Mutations in a nanobody directed at a polyketide cyclase

The target is a polyketide cyclase from Actinomycetes: MTDGRRLAHSGFTLTRDYPAPAEHVRIVSTYDMWLDGTHLSTSVTSYGLVPLDRGTRLVHTEHGVFLDQFWADGPNRETGSRGNLELLAAHLLT

The starting nanobody, numbered sequentially along its chain, is: QVQLQESGGGLVQAGGSLRLSCTTSGFIFFPTLVSWFRQAPGEEREFVGAILSGGGITDYADSVEGRFTISRDNAKNTFYLQMNSLKTEDTAVYYCARQDGGHVSFRSLTPPAVWGQGTQVTVSS

The two are predicted to dock like this:
Amino acid sequence: MTDGRRLAHSGFTLTRDYPAPAEHVRIVSTYDMWLDGTHLSTSVTSYGLVPLDRGTRLVHTEHGVFLDQFWADGPNRETGSRGNLELLAAHLLT
Amino acid sequence: QVQLQESGGGLVQAGGSLRLSCTTSGFIFFPTLVSWFRQAPGEEREFVGAILSGGGITDYADSVEGRFTISRDNAKNTFYLQMNSLKTEDTAVYYCARQDGGHVSFRSLTPPAVWGQGTQVTVSS
Repeated sequence: MTDGRRLAHSGFTLTRDYPAPAEHVRIVSTYDMWLDGTHLSTSVTSYGLVPLDRGTRLVHTEHGVFLDQFWADGPNRETGSRGNLELLAAHLLT
Repeated sequence: QVQLQESGGGLVQAGGSLRLSCTTSGFIFFPTLVSWFRQAPGEEREFVGAILSGGGITDYADSVEGRFTISRDNAKNTFYLQMNSLKTEDTAVYYCARQDGGHVSFRSLTPPAVWGQGTQVTVSS
């Protein structure tokens, strides 16, 4: 059953350590998601890279607003974001 | 930078089952949509189904609804297409594709996508 005019907020913070070195970096952005022309969500996201003795700590924070039939999709966004950090880890090892 | 590799294709009898895998590599900063398409000889690529990367939002072509299921193993960066009750008309090369950015579509290829090389599925009677 779709929730035609419903809205929910969802947020998360993820931390992942990588073996590759990096300098202090901060990226802040906003993005919208549209699925087949329908507005799904609007999010504010940040990535911070902090050097460690060996490697780098990435901190990813995001807050989103999820619309209508997608109102409950926030936890799935977090799960997908965690998967993307695993893709990054795998990429850095090759 | 994003790379996709399908696997799991083969020969199977009608009524049987097969599970395809799509393993992704490379990093994307945004949520993505992973989809499966198939192409029989002499035909255009046909939408099979898609999943938004977090796993909660899916769509399927009518011809496969109820028989095929897409899922994700988030720990392994792998997407699966479980194909049950296979029919000879399911014979095709199966491709996974990944759309990124703010505008994605289950069935349209207008949003840019990265494609895998394909895996052959042959269903015999």

All structures and binding effects described here are computed, and none has been measured at the bench.

1. The first mutant carries G102R in CDR3, where the glycine makes a backbone-to-backbone hydrogen bond with target W34. The sequence containing G102R is predicted to bind about as tightly as the starting design, which remains the running best. The arginine keeps that bond and rests against target Y31, but binder F30 loses its contacts with target Y31 and N84. The gain and the losses may cancel.

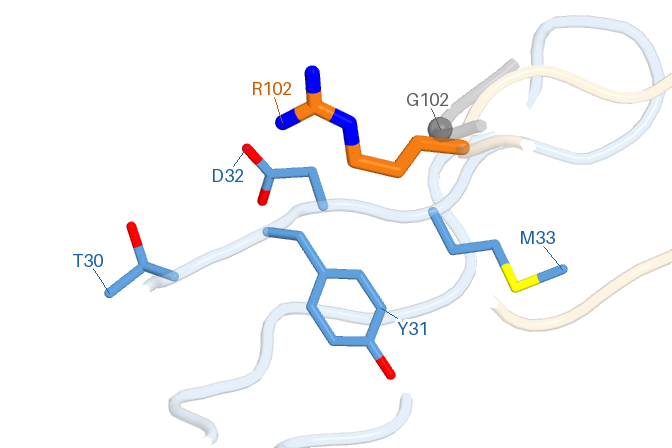
G102R beside target Y31, D32 and M33, with the old side chain in gray, the new one in orange and target residues in blue. Dashes in these pictures mark polar contacts in a single prediction; only those that persist from model to model count as bonds in the text.

2. S105Y replaces a CDR3 serine that hydrogen-bonds to D36, in a target loop. In terms of predicted binding, it is a long step backward from the running best. The mutant cannot be placed reliably on the target. A tyrosine ring may be too large for a site that accepts serine's short polar side chain.

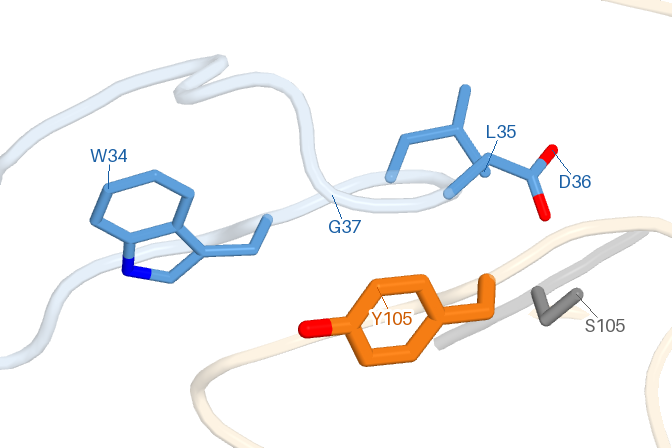
S105Y, laid onto the earlier design's pose, near target W34, L35 and D36.

3. I57L alters a CDR2 residue that lies against target F70 and D73. Introduced into the binder, it gives an improved predicted affinity, and this mutant becomes the running best. Leucine touches the same two residues, so the contacts alone do not explain the gain. Moving the branch point away from the backbone may allow a more comfortable fit.

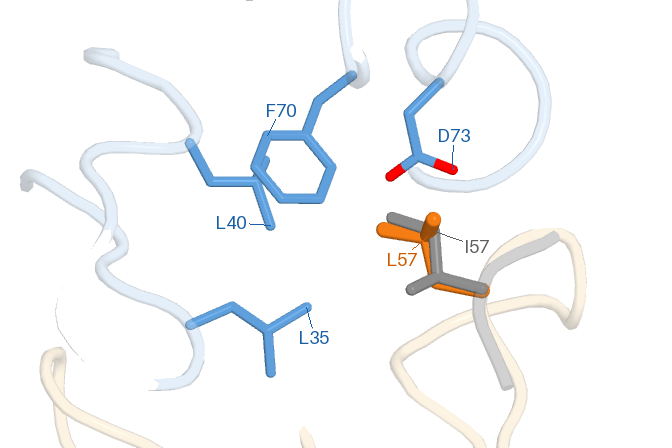
I57L with target L35, L40, F70 and D73.

4. G55Y puts an aromatic ring on a CDR2 glycine that only grazes target N76. Swapped into the running best, it severely impairs modelled binding. The tyrosine contacts target L40, F66, D73 and R77 and hydrogen-bonds to R77, while binder G54 gains a backbone bond to that same arginine. However, binder L57 loses target D73, and binder F27 loses target N84. The new contacts seem to come at the expense of more useful ones.

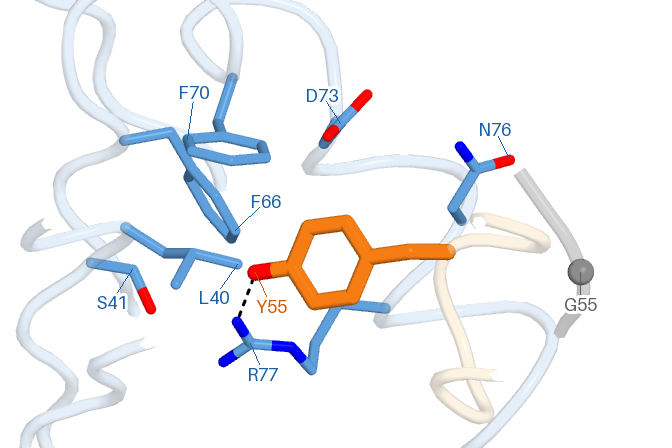
G55Y among target L40, F66, D73 and R77, with the old binder laid onto the new pose.

5. G55Q gives the same glycine, next to target N76, a flexible polar side chain. The prediction makes G55Q a loser for binding the target. Glutamine hydrogen-bonds to target D73 and R77, and through its backbone to N76, yet binder L57 and F27 lose the same contacts as with tyrosine. This suggests that a side chain here disturbs the seating of the binder, even when it finds polar partners.

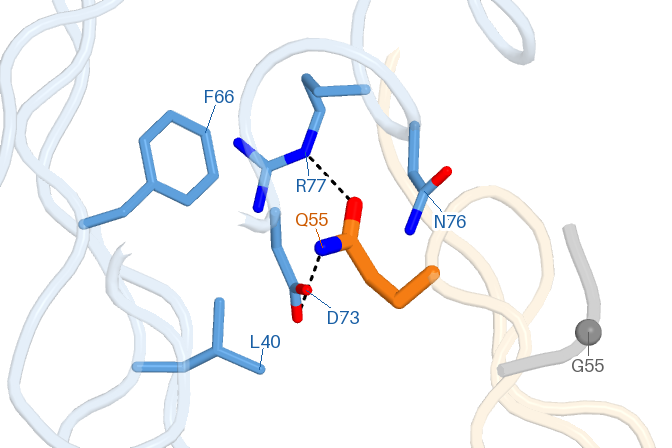
G55Q near target D73, N76 and R77, with the old binder laid onto the new pose.

6. G54Y changes the neighboring glycine, which lightly brushes N76, T79 and G80 on a target helix. The sequence containing G54Y is predicted to bind more loosely than the running best. The ring lies against target R77 and G80 and its hydroxyl bonds to N84, but binder F29 no longer packs against target Y47. Making room for the ring may unsettle CDR1.

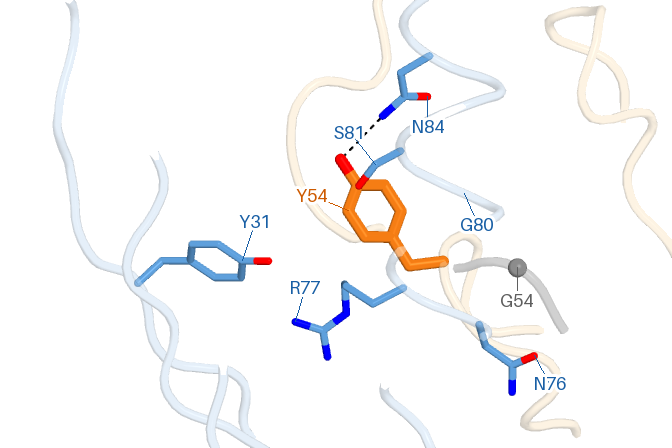
G54Y near target R77, G80 and N84, with the old binder laid onto the new pose.

7. H103Y exchanges the CDR3 ring that rests on target W34. In terms of computed binding, it is neither a gain nor a loss, and the running best keeps its histidine. Tyrosine also rests on W34, and binder N74 and N77 gain contacts with target G83 and E86, respectively. Either flat ring appears to suit the tryptophan.

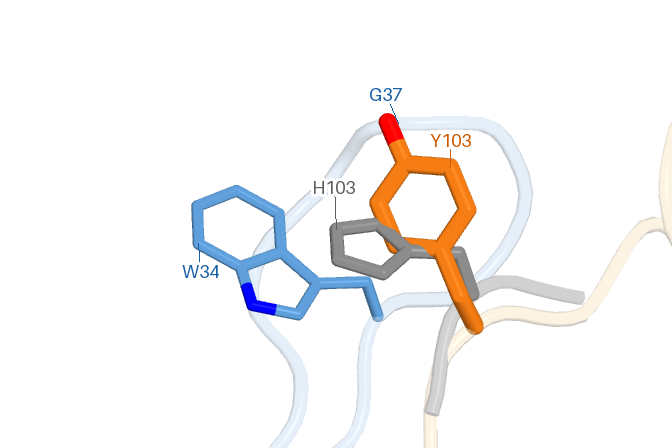
H103Y with target W34 and G37.

8. L33W enlarges a CDR1 leucine that makes only marginal contact with target L35. Introduced into the binder, it gives a predicted affinity that is badly compromised. No dependable model of the complex emerges, so the new contacts are unknown. The bulky indole may crowd nearby binder loops or the target.

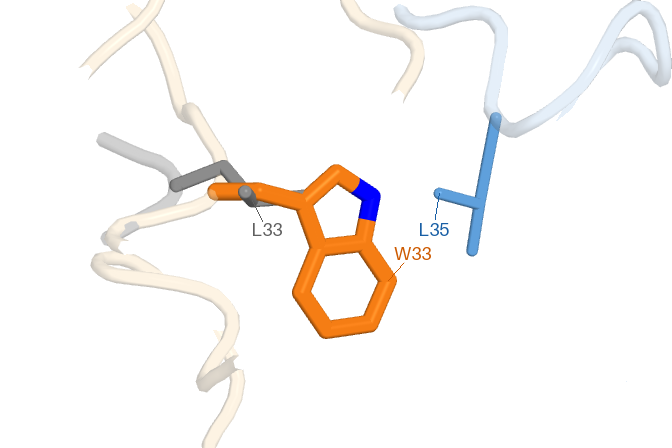
L33W, laid onto the earlier design's pose, beside target L35.

9. V104L lengthens a CDR3 valine that packs against target L35 and pairs its backbone with those of W34 and D36. Swapped into the running best, the change sharply impairs predicted binding. The backbone bonds survive, but the packing against L35 is lost. Valine's compact, beta-branched shape probably fits this target strand better, although both side chains are hydrophobic.

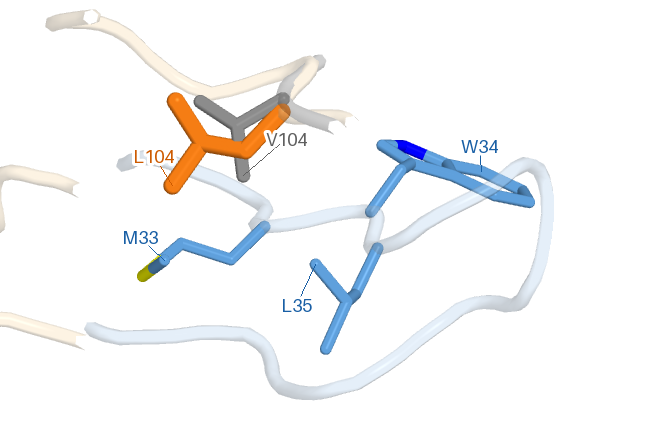
V104L alongside target M33, W34 and L35.

10. S53V replaces a CDR2 serine that just reaches target N76 and G80. By prediction, S53V is a heavy loser for binding. Valine makes no lasting contact with the target, while binder G54 gains a backbone bond to target R77. These contacts do not account for the loss, though a branched, nonpolar residue may distort the CDR2 turn.

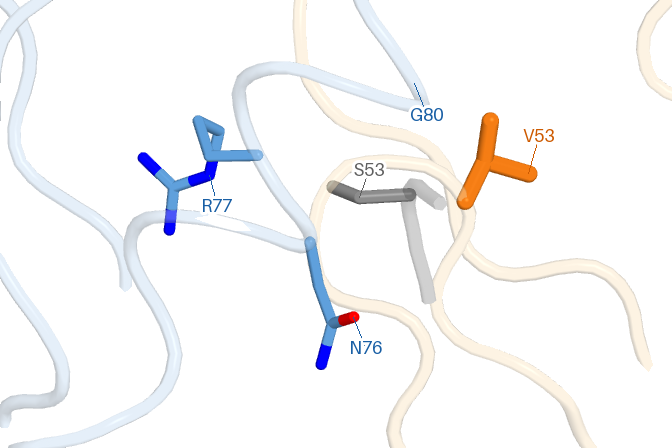
S53V with target N76, R77 and G80.

11. F106L removes a CDR3 ring that lies on target L35, at a position whose backbone hydrogen-bonds to target D36. The sequence containing F106L is expected to bind far more loosely than the running best. Leucine keeps both interactions and binder I28 gains contact with target N84, but binder L57 loses target D73. The broad aromatic ring may support the binder's orientation in a way that leucine cannot.

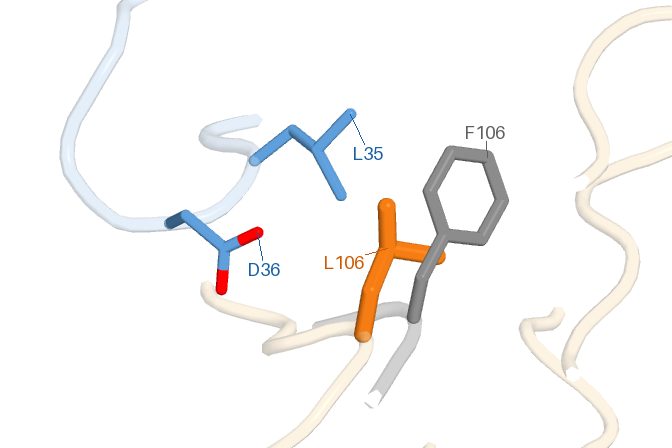
F106L next to target L35 and D36.

12. I28T changes a CDR1 isoleucine that has no persistent contact with the target. In terms of predicted binding, it is an improvement, and it joins I57L in the running best. The backbone of T28 hydrogen-bonds to target N84, and framework residue N77 of the binder gains contact with target E86. Because the new bond uses the backbone, the smaller, more polar side chain probably helps indirectly, by letting CDR1 settle against the helix.

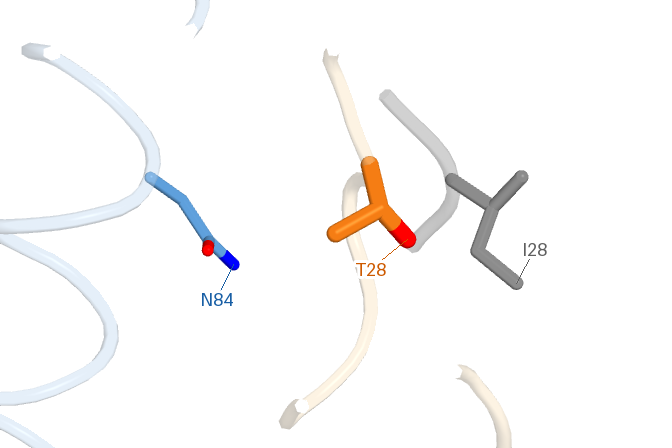
I28T beside target N84.

13. G55V places a short, branched side chain on the CDR2 glycine that skims target N76. Introduced into the running best, it gives a greatly compromised computed affinity. Valine contacts target F70 and D73, but the binder shifts, and its P31, L52 and L57 lose target Y31, M33 and D73, respectively. All three replacements of G55 separate L57 from D73, which suggests that this position needs to stay free of a side chain.

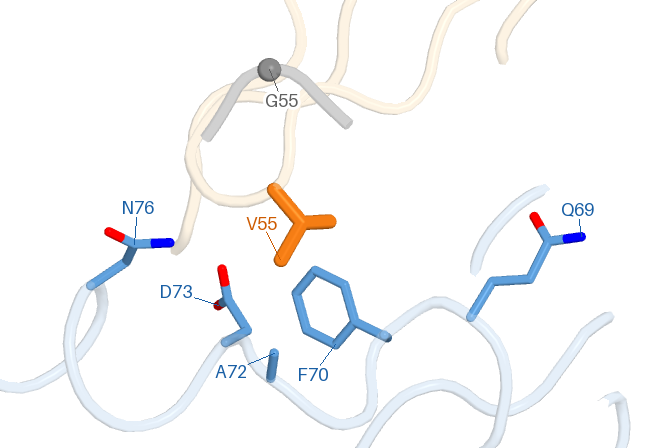
G55V near target F70, D73 and N76, with the old binder laid onto the new pose.

14. F106D substitutes an acid for the phenylalanine that covers target L35 and bonds through its backbone to target D36. Swapped into the running best, it strongly impairs predicted binding, and the mutant has no well-defined position on the target. As with leucine, loss of the ring is a likely cause. A negative charge next to D36 may add repulsion.

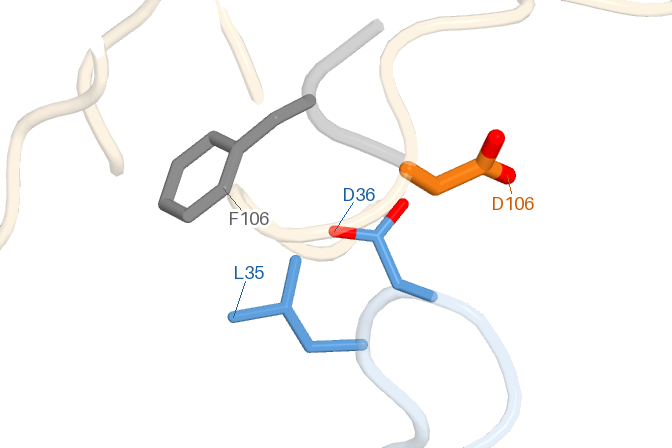
F106D, laid onto the earlier design's pose, near target L35 and D36.

15. G102P puts proline in place of the CDR3 glycine whose backbone pairs with target W34. The prediction makes G102P a winner for binding, and it enters the running best alongside I28T and I57L. The backbone bond persists, and target M33 now contacts binder V104 instead of binder L52. Proline can still accept a hydrogen bond through its carbonyl, and its ring may hold the loop in its binding shape, a restraint that arginine does not supply.

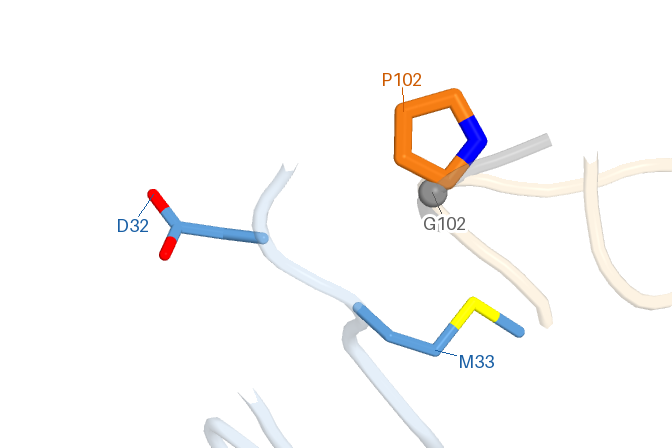
G102P with target D32 and M33.

16. G101L adds a hydrophobic side chain to the preceding glycine, which scarcely reaches target M33. The sequence containing G101L is predicted to bind much more loosely, so the running best stands. Leucine still makes only glancing contact with M33. Binder L52 regains that methionine, while binder N77 loses target E86. These small changes do not readily explain the large loss, but the loop may need a backbone conformation that favors glycine.

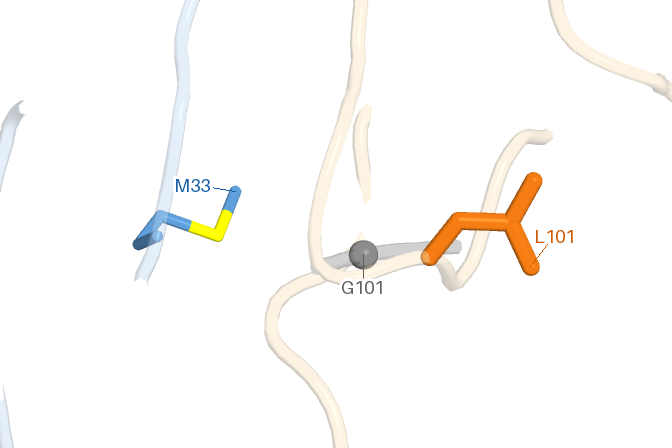
G101L beside target M33.

The best design overall combines I28T, I57L and G102P. It is predicted to bind far better than the starting nanobody, and its interface is modelled with confidence. Its sequence is: QVQLQESGGGLVQAGGSLRLSCTTSGFTFFPTLVSWFRQAPGEEREFVGAILSGGGLTDYADSVEGRFTISRDNAKNTFYLQMNSLKTEDTAVYYCARQDGPHVSFRSLTPPAVWGQGTQVTVSS

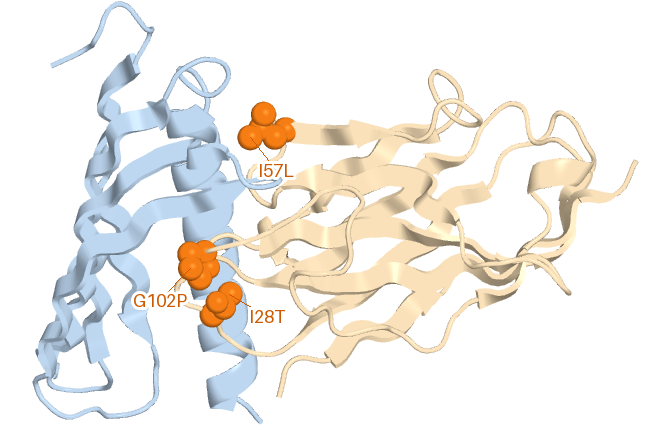
The whole final complex, with the target in pale blue, the binder in pale orange and the side chains that differ from the start as orange spheres.

Against this target, the predictions favor a CDR3 that pairs its backbone with target W34 and D36. Along that stretch, the binder does best with proline at 102, a ring such as histidine or tyrosine at 103, a compact valine at 104 against target M33 and L35, a small polar serine at 105 for target D36, and an aromatic phenylalanine at 106 over target L35.

Elsewhere, the predictions favor leucine at binder position 57, against target F70 and D73, and threonine at 28, where the backbone meets target N84. The rings of binder F27, F29, F30 and P31 cover a surface that includes target L88, Y47, Y31 and M33, while binder N77 lies against target E86 and L87. These five binder positions contribute to the modelled interface, although no mutant tests them.

The predictions disfavor added bulk at binder L33, S53, G54, G55 and G101, even though these residues hardly touch the target. They also disfavor larger residues at 104 and 105, and removal of the ring at 106. New contacts are best avoided when making room for them displaces those that already seat the binder.